Researcher: A lone histidine shares this site with three methionines. The target is the galactitol-specific PTS transporter subunit IIA from Bacillota: MIKDKNQLFEHGLIFQEDFTNLDQAFEIMADKLFKLGLTKEHYLESIKEREKNYPTGIDLSVIEKDFPNVAIPHTESEYCNATKVILVKLQNEINVKNMMDSDSELKVKYLFMILNKAGEEQANILANIMDFVTNKNNINSLEKAETIEELYNVVKNN

The starting minibinder has 83 residues: SKLELAKVTIKMMLIYLAKQDDLSEEDRREIRKLVREFFKMIREGADEDDMEEFKEDIRKAAREIKKRREERERERERRRRRR

What are the comparisons based on?

Modeller: Structures and binding changes alike are computed by a model that predicts and rates each interface; nothing is measured.

Researcher: Take Q20W with E73M. Does predicted binding drop?

Modeller: No, predicted binding climbs sharply, making this the current lead. In the binder's loop, Trp20 replaces glutamine against target Val62, plausibly offering more nonpolar surface. Position 73, in helix 3, has no steady contact before or after, but this pair cannot separate the mutations' effects.

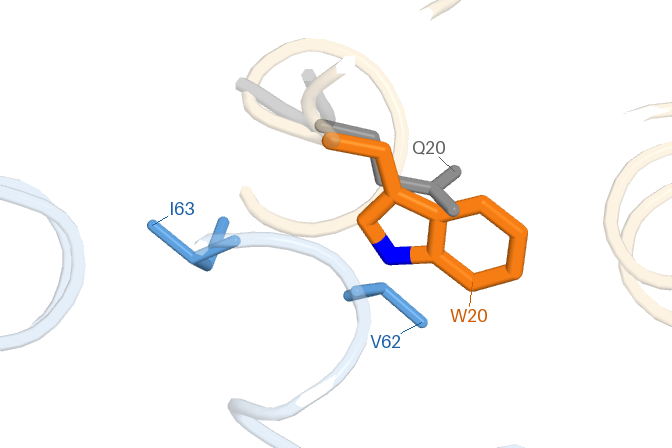
Q20W beside target Val62 and Ile63, with the old side chain gray, the new orange and target residues blue. In every panel, a dashed line is a polar contact in that particular model; the text follows the consensus of the predictions, so the two can differ.

Researcher: Does the L5I, Y16D variant hold on as well as that lead?

Modeller: No, its predicted hold is far weaker, with no reliable pose. In the lead's helix 1, Leu5 touches target Arg50, while Tyr16 nestles among target Ile58, Val62, Met99, Met100 and Met130. A short, charged aspartate probably suits that greasy pocket poorly.

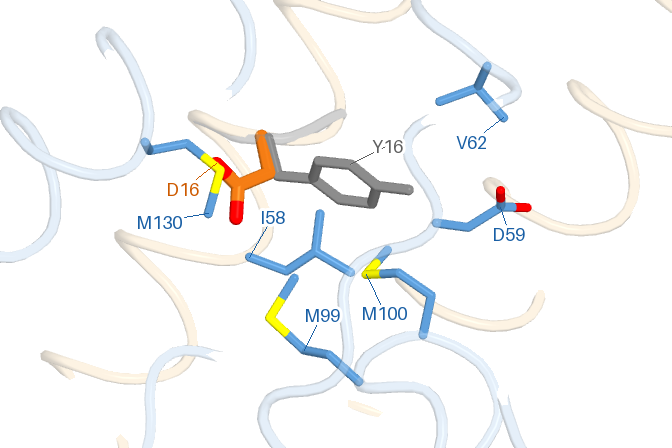
Y16D overlaid on the earlier pose, near target Ile58, Met99 and Met130.

Researcher: Would switching to W20M with D21N improve our hit?

Modeller: No, it is a predicted setback. Both loop residues still meet target Val62, and Asn21 adds hydrogen bonds to the target backbone, so these contacts don't explain the decline.

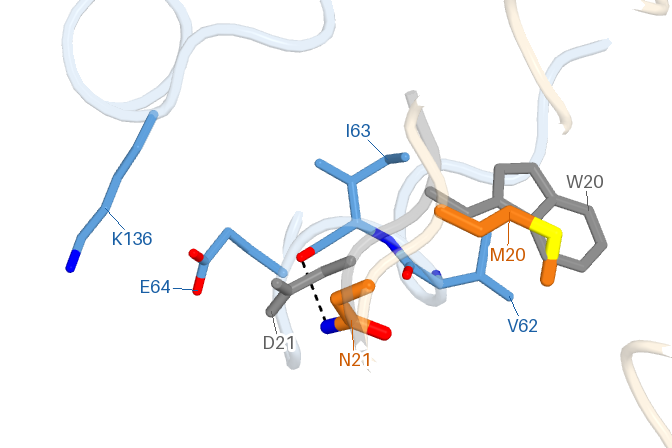
D21N and W20M beside target Val62 and Ile63.

Researcher: Should K19Y with E52V count as a gain-of-binding variant?

Modeller: No, it loses predicted binding. Tyr19, in helix 1, trades lysine's salt bridge to target Asp131 for hydrogen bonds and packing, while Val52, in helix 3, loses glutamate's hydrogen bond to target Tyr54. Either loss could matter.

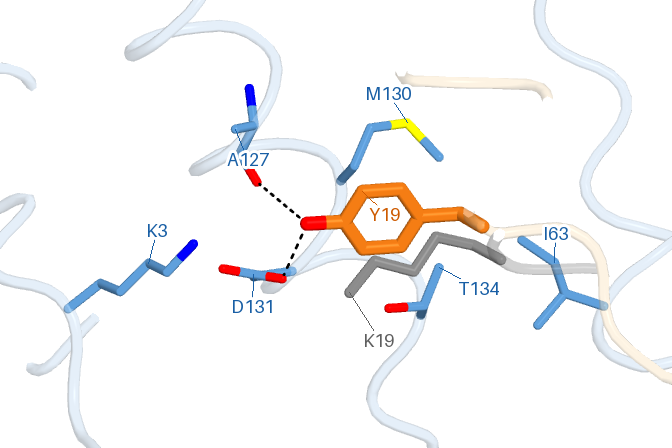
K19Y near target Ala127, Met130 and Asp131.

Researcher: Judge M12W with R69Y: does binding drop?

Modeller: Yes, modelled binding drops. Trp12, in helix 1, keeps methionine's hydrophobic partners, but binder Met13 and Tyr16 lose touch with target Met99, perhaps through crowding. Tyr69, in helix 3, also gives up arginine's hydrogen bond to the target's Val62 backbone.

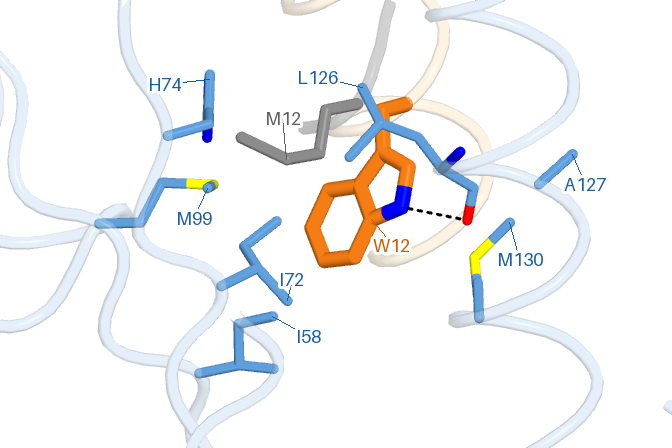
M12W among target Ile72, Met99, Leu126 and Met130.

Researcher: Does V8Q with E52I hold on as well as the current lead?

Modeller: No, it is predicted to hold far less well, and its placement is uncertain. Glutamine puts a polar group where binder Val8 meets target Leu126, and isoleucine cannot reproduce binder Glu52's hydrogen bond. Both may contribute.

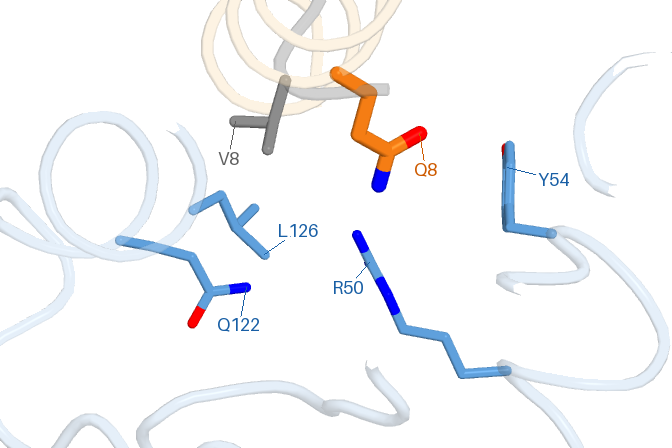
V8Q overlaid on the earlier pose, near target Gln122 and Leu126.

Researcher: Would adopting Y16K with D21S be an improvement?

Modeller: No, a large predicted setback, without a trustworthy pose. Lysine brings charge to binder Tyr16's hydrophobic surroundings, a likely cost. The effect of replacing binder Asp21, beside target Val62 and Ile63, cannot be separated here.

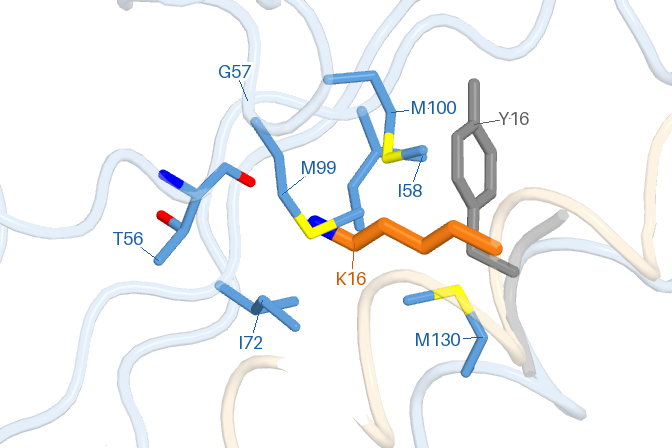
Y16K overlaid on the earlier pose, near target Ile58, Met99 and Met100.

Researcher: Is W20V alone a gain-of-binding mutation?

Modeller: No, computed binding falls. Val20 still touches target Val62, but presumably covers it less well than tryptophan's broad ring. Binder Lys66 also loses its salt bridge to target Asp59.

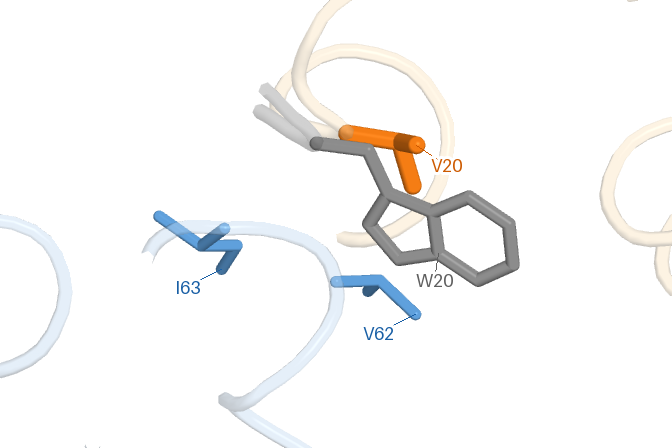
W20V beside target Val62 and Ile63.

Researcher: Consider L5Q. Does binding fall?

Modeller: No, predicted binding rises, and this becomes the current lead. Leucine only rests against target Arg50. Gln5 makes a backbone hydrogen bond with that arginine, lies against target Tyr54 and hydrogen-bonds to target Glu76. An amide seems better matched to this polar patch.

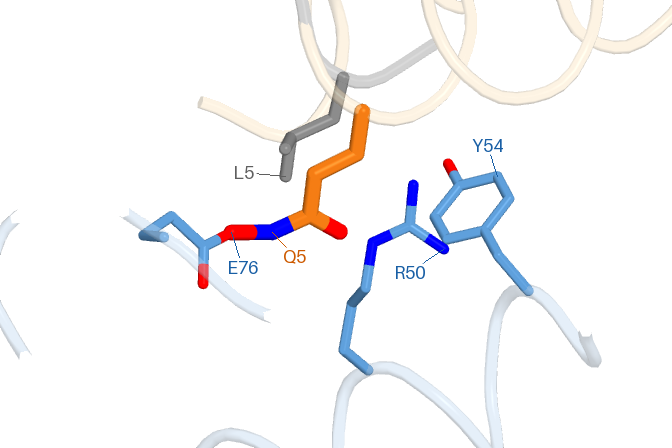
L5Q among target Arg50, Tyr54 and Glu76.

Researcher: Does that lead hold on as well with Y16F?

Modeller: No, its predicted hold is far weaker, and no dependable pose emerges. Phenylalanine keeps the ring but lacks the hydroxyl that bonds to the target's Asp59 backbone. As the only change, it suggests that this bond helps anchor the binder.

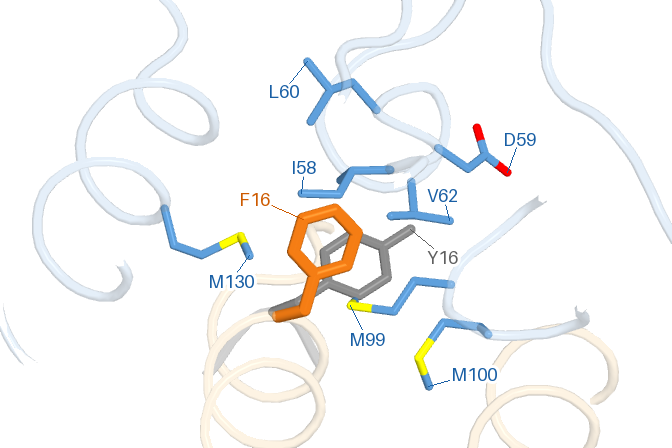
Y16F overlaid on the earlier pose, near target Ile58, Asp59 and Val62.

Researcher: Would trading the current lead for V8D with W20M help?

Modeller: No, the model predicts a large setback. Binder Val8 only grazes the target, whereas Asp8 forms a salt bridge with target Arg50 but also brings charge against target Leu126. That may be costly, as may losing the ring at binder position 20 and the salt bridge from binder Lys66.

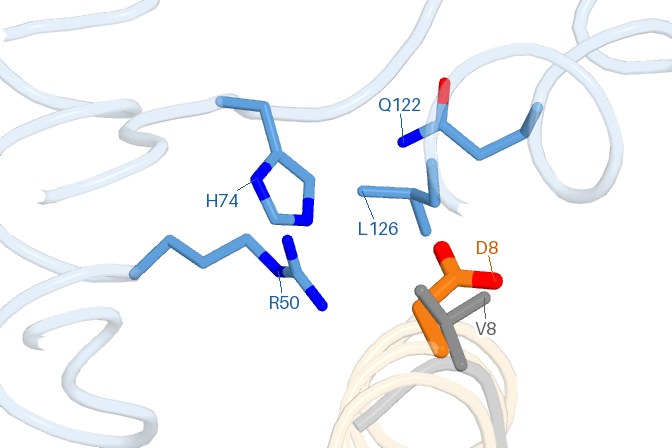
V8D near target Arg50, His74 and Leu126.

Researcher: Does D21H with K66E qualify as a gain?

Modeller: No, predicted binding falls steeply. His21 keeps the backbone hydrogen bond to target Val62, but two salt bridges vanish: binder Asp21 to target Lys136, and binder Lys66 to target Asp59. The new glutamate might also repel that target aspartate.

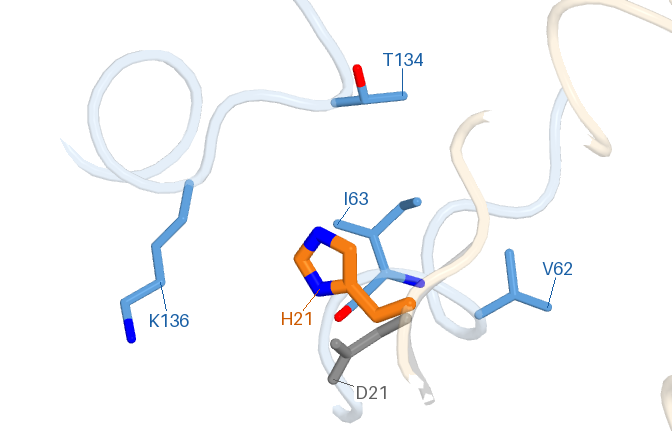
D21H near target Val62, Ile63 and Lys136.

Researcher: Judge Y16M with E52Q: does binding decline?

Modeller: Yes, sharply in the prediction. Gln52 preserves the hydrogen bond to target Tyr54. Met16, however, loses tyrosine's bond to target Asp59 and its contacts with target Val62, Met99 and Met100, making it the likelier cause.

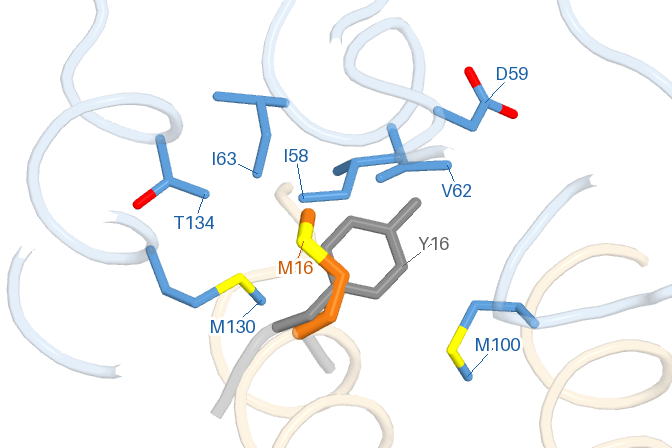
Y16M near target Ile58, Ile63, Met130 and Thr134.

Researcher: Does W20M with D21W keep the current lead's grip?

Modeller: No, the expected grip is far weaker. Met20 still meets target Val62, but Trp21 merely brushes the target, losing aspartate's backbone hydrogen bond to Val62 and its salt bridge to target Lys136. The bulky ring may not fit where the two loops meet.

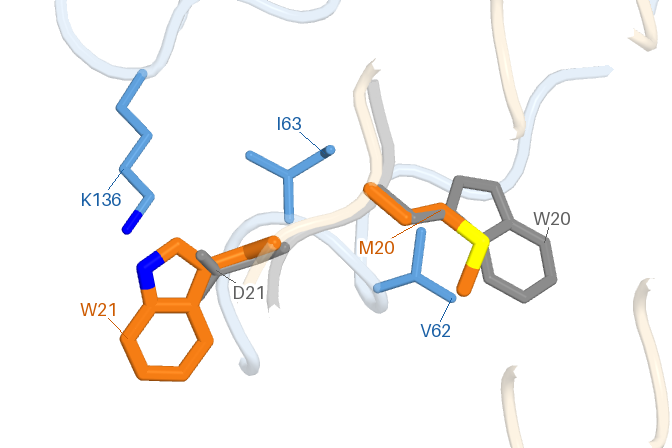
D21W and W20M near target Val62, Ile63 and Lys136.

Researcher: Would moving to V8I with Y16I improve our hit?

Modeller: No, it is a large predicted setback, with no convincing placement. Ile8 modestly enlarges a marginal contact residue, while Ile16 removes both ring and hydroxyl, probably the greater disruption.

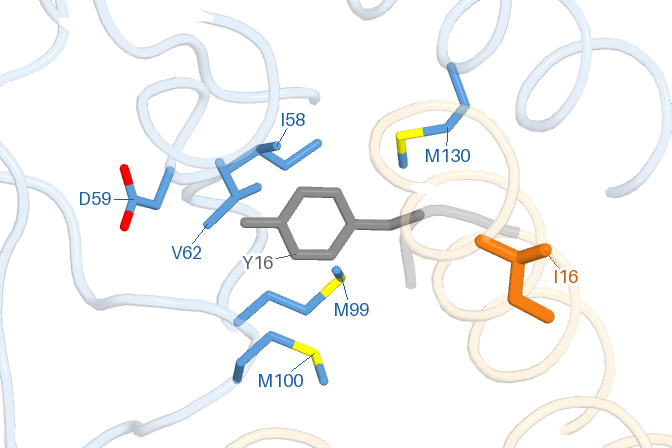
Y16I overlaid on the earlier pose, near target Ile58, Asp59 and Met130.

Researcher: Should Q5K with K19R be considered a gain-of-binding variant?

Modeller: No, it loses a great deal of predicted binding. Lys5 forms a salt bridge with target Glu76, and Arg19 keeps the one to target Asp131. However, glutamine's backbone hydrogen bond with target Arg50 disappears, as does binder Glu52's bond to target Tyr54. A positive charge beside that arginine may be unfavorable, though neither mutation is tested alone.

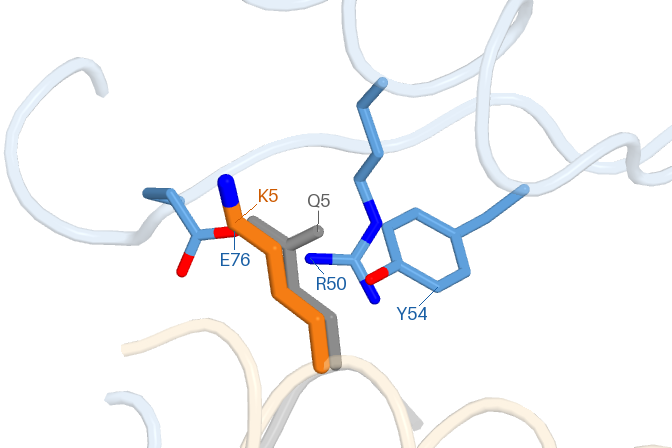
Q5K among target Arg50, Tyr54 and Glu76.

Researcher: Judge K11F with D21S: does binding drop?

Modeller: No, computed binding climbs, and this becomes the current lead. In helix 1, Phe11 keeps lysine's contact with target Ala123 and also reaches target Leu126, a nonpolar patch that plausibly suits a ring. Ser21 gives up the salt bridge to target Lys136, but keeps the backbone pairing with target Val62 and adds another hydrogen bond there. Either mutation, or both, could account for the gain.

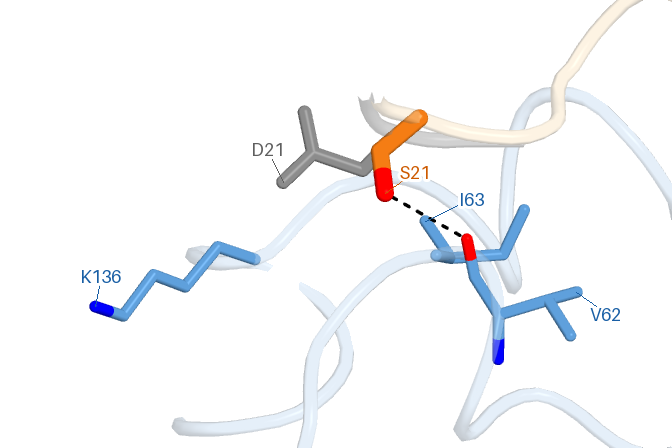
D21S near target Val62, Ile63 and Lys136.

Researcher: Which design comes out best overall?

Modeller: That last variant, carrying L5Q, K11F, Q20W, D21S and E73M. Its interface is confidently modelled, and its predicted binding is far better than the starting design's. Its sequence is: SKLEQAKVTIFMMLIYLAKWSDLSEEDRREIRKLVREFFKMIREGADEDDMEEFKEDIRKAAREIKKRREERMRERERRRRRR

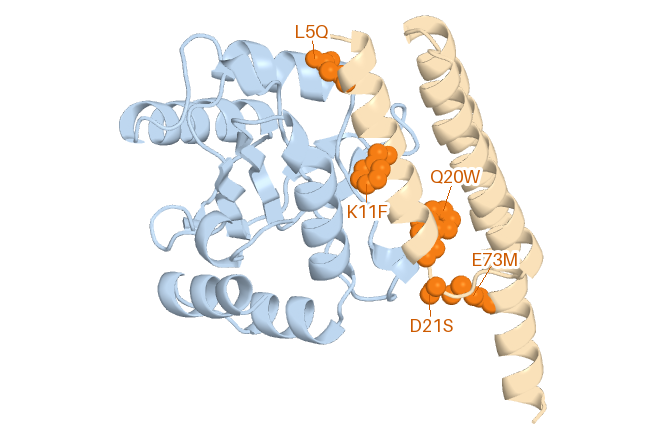
The final complex, with the target pale blue, the binder pale orange and the side chains that differ from the start as orange spheres.

Researcher: What does this target want from a binder?

Modeller: The predictions favor a helix that lays nonpolar residues, here Phe11, Met12, Met13 and Ile15, across the target's methionines and Leu126. Binder Tyr16 appears central, with its ring in the hydrophobic pocket and its hydroxyl bonded to the target's Asp59 backbone. Every variant replacing it fares far worse, even with phenylalanine.

Around that core, they favor a neutral amide at binder position 5, between target Arg50 and Glu76, tryptophan at 20 against target Val62, and a small polar residue such as serine at 21. The best design also keeps binder Lys19 paired with target Asp131, binder Glu52 with target Tyr54, and binder Arg69 with the target's Val62 backbone.

They disfavor shrinking binder Trp20. Less certainly, since these mutations come in pairs, they also argue against polar side chains at binder position 8, positive charge at 5, and bulky rings at 12 or 21.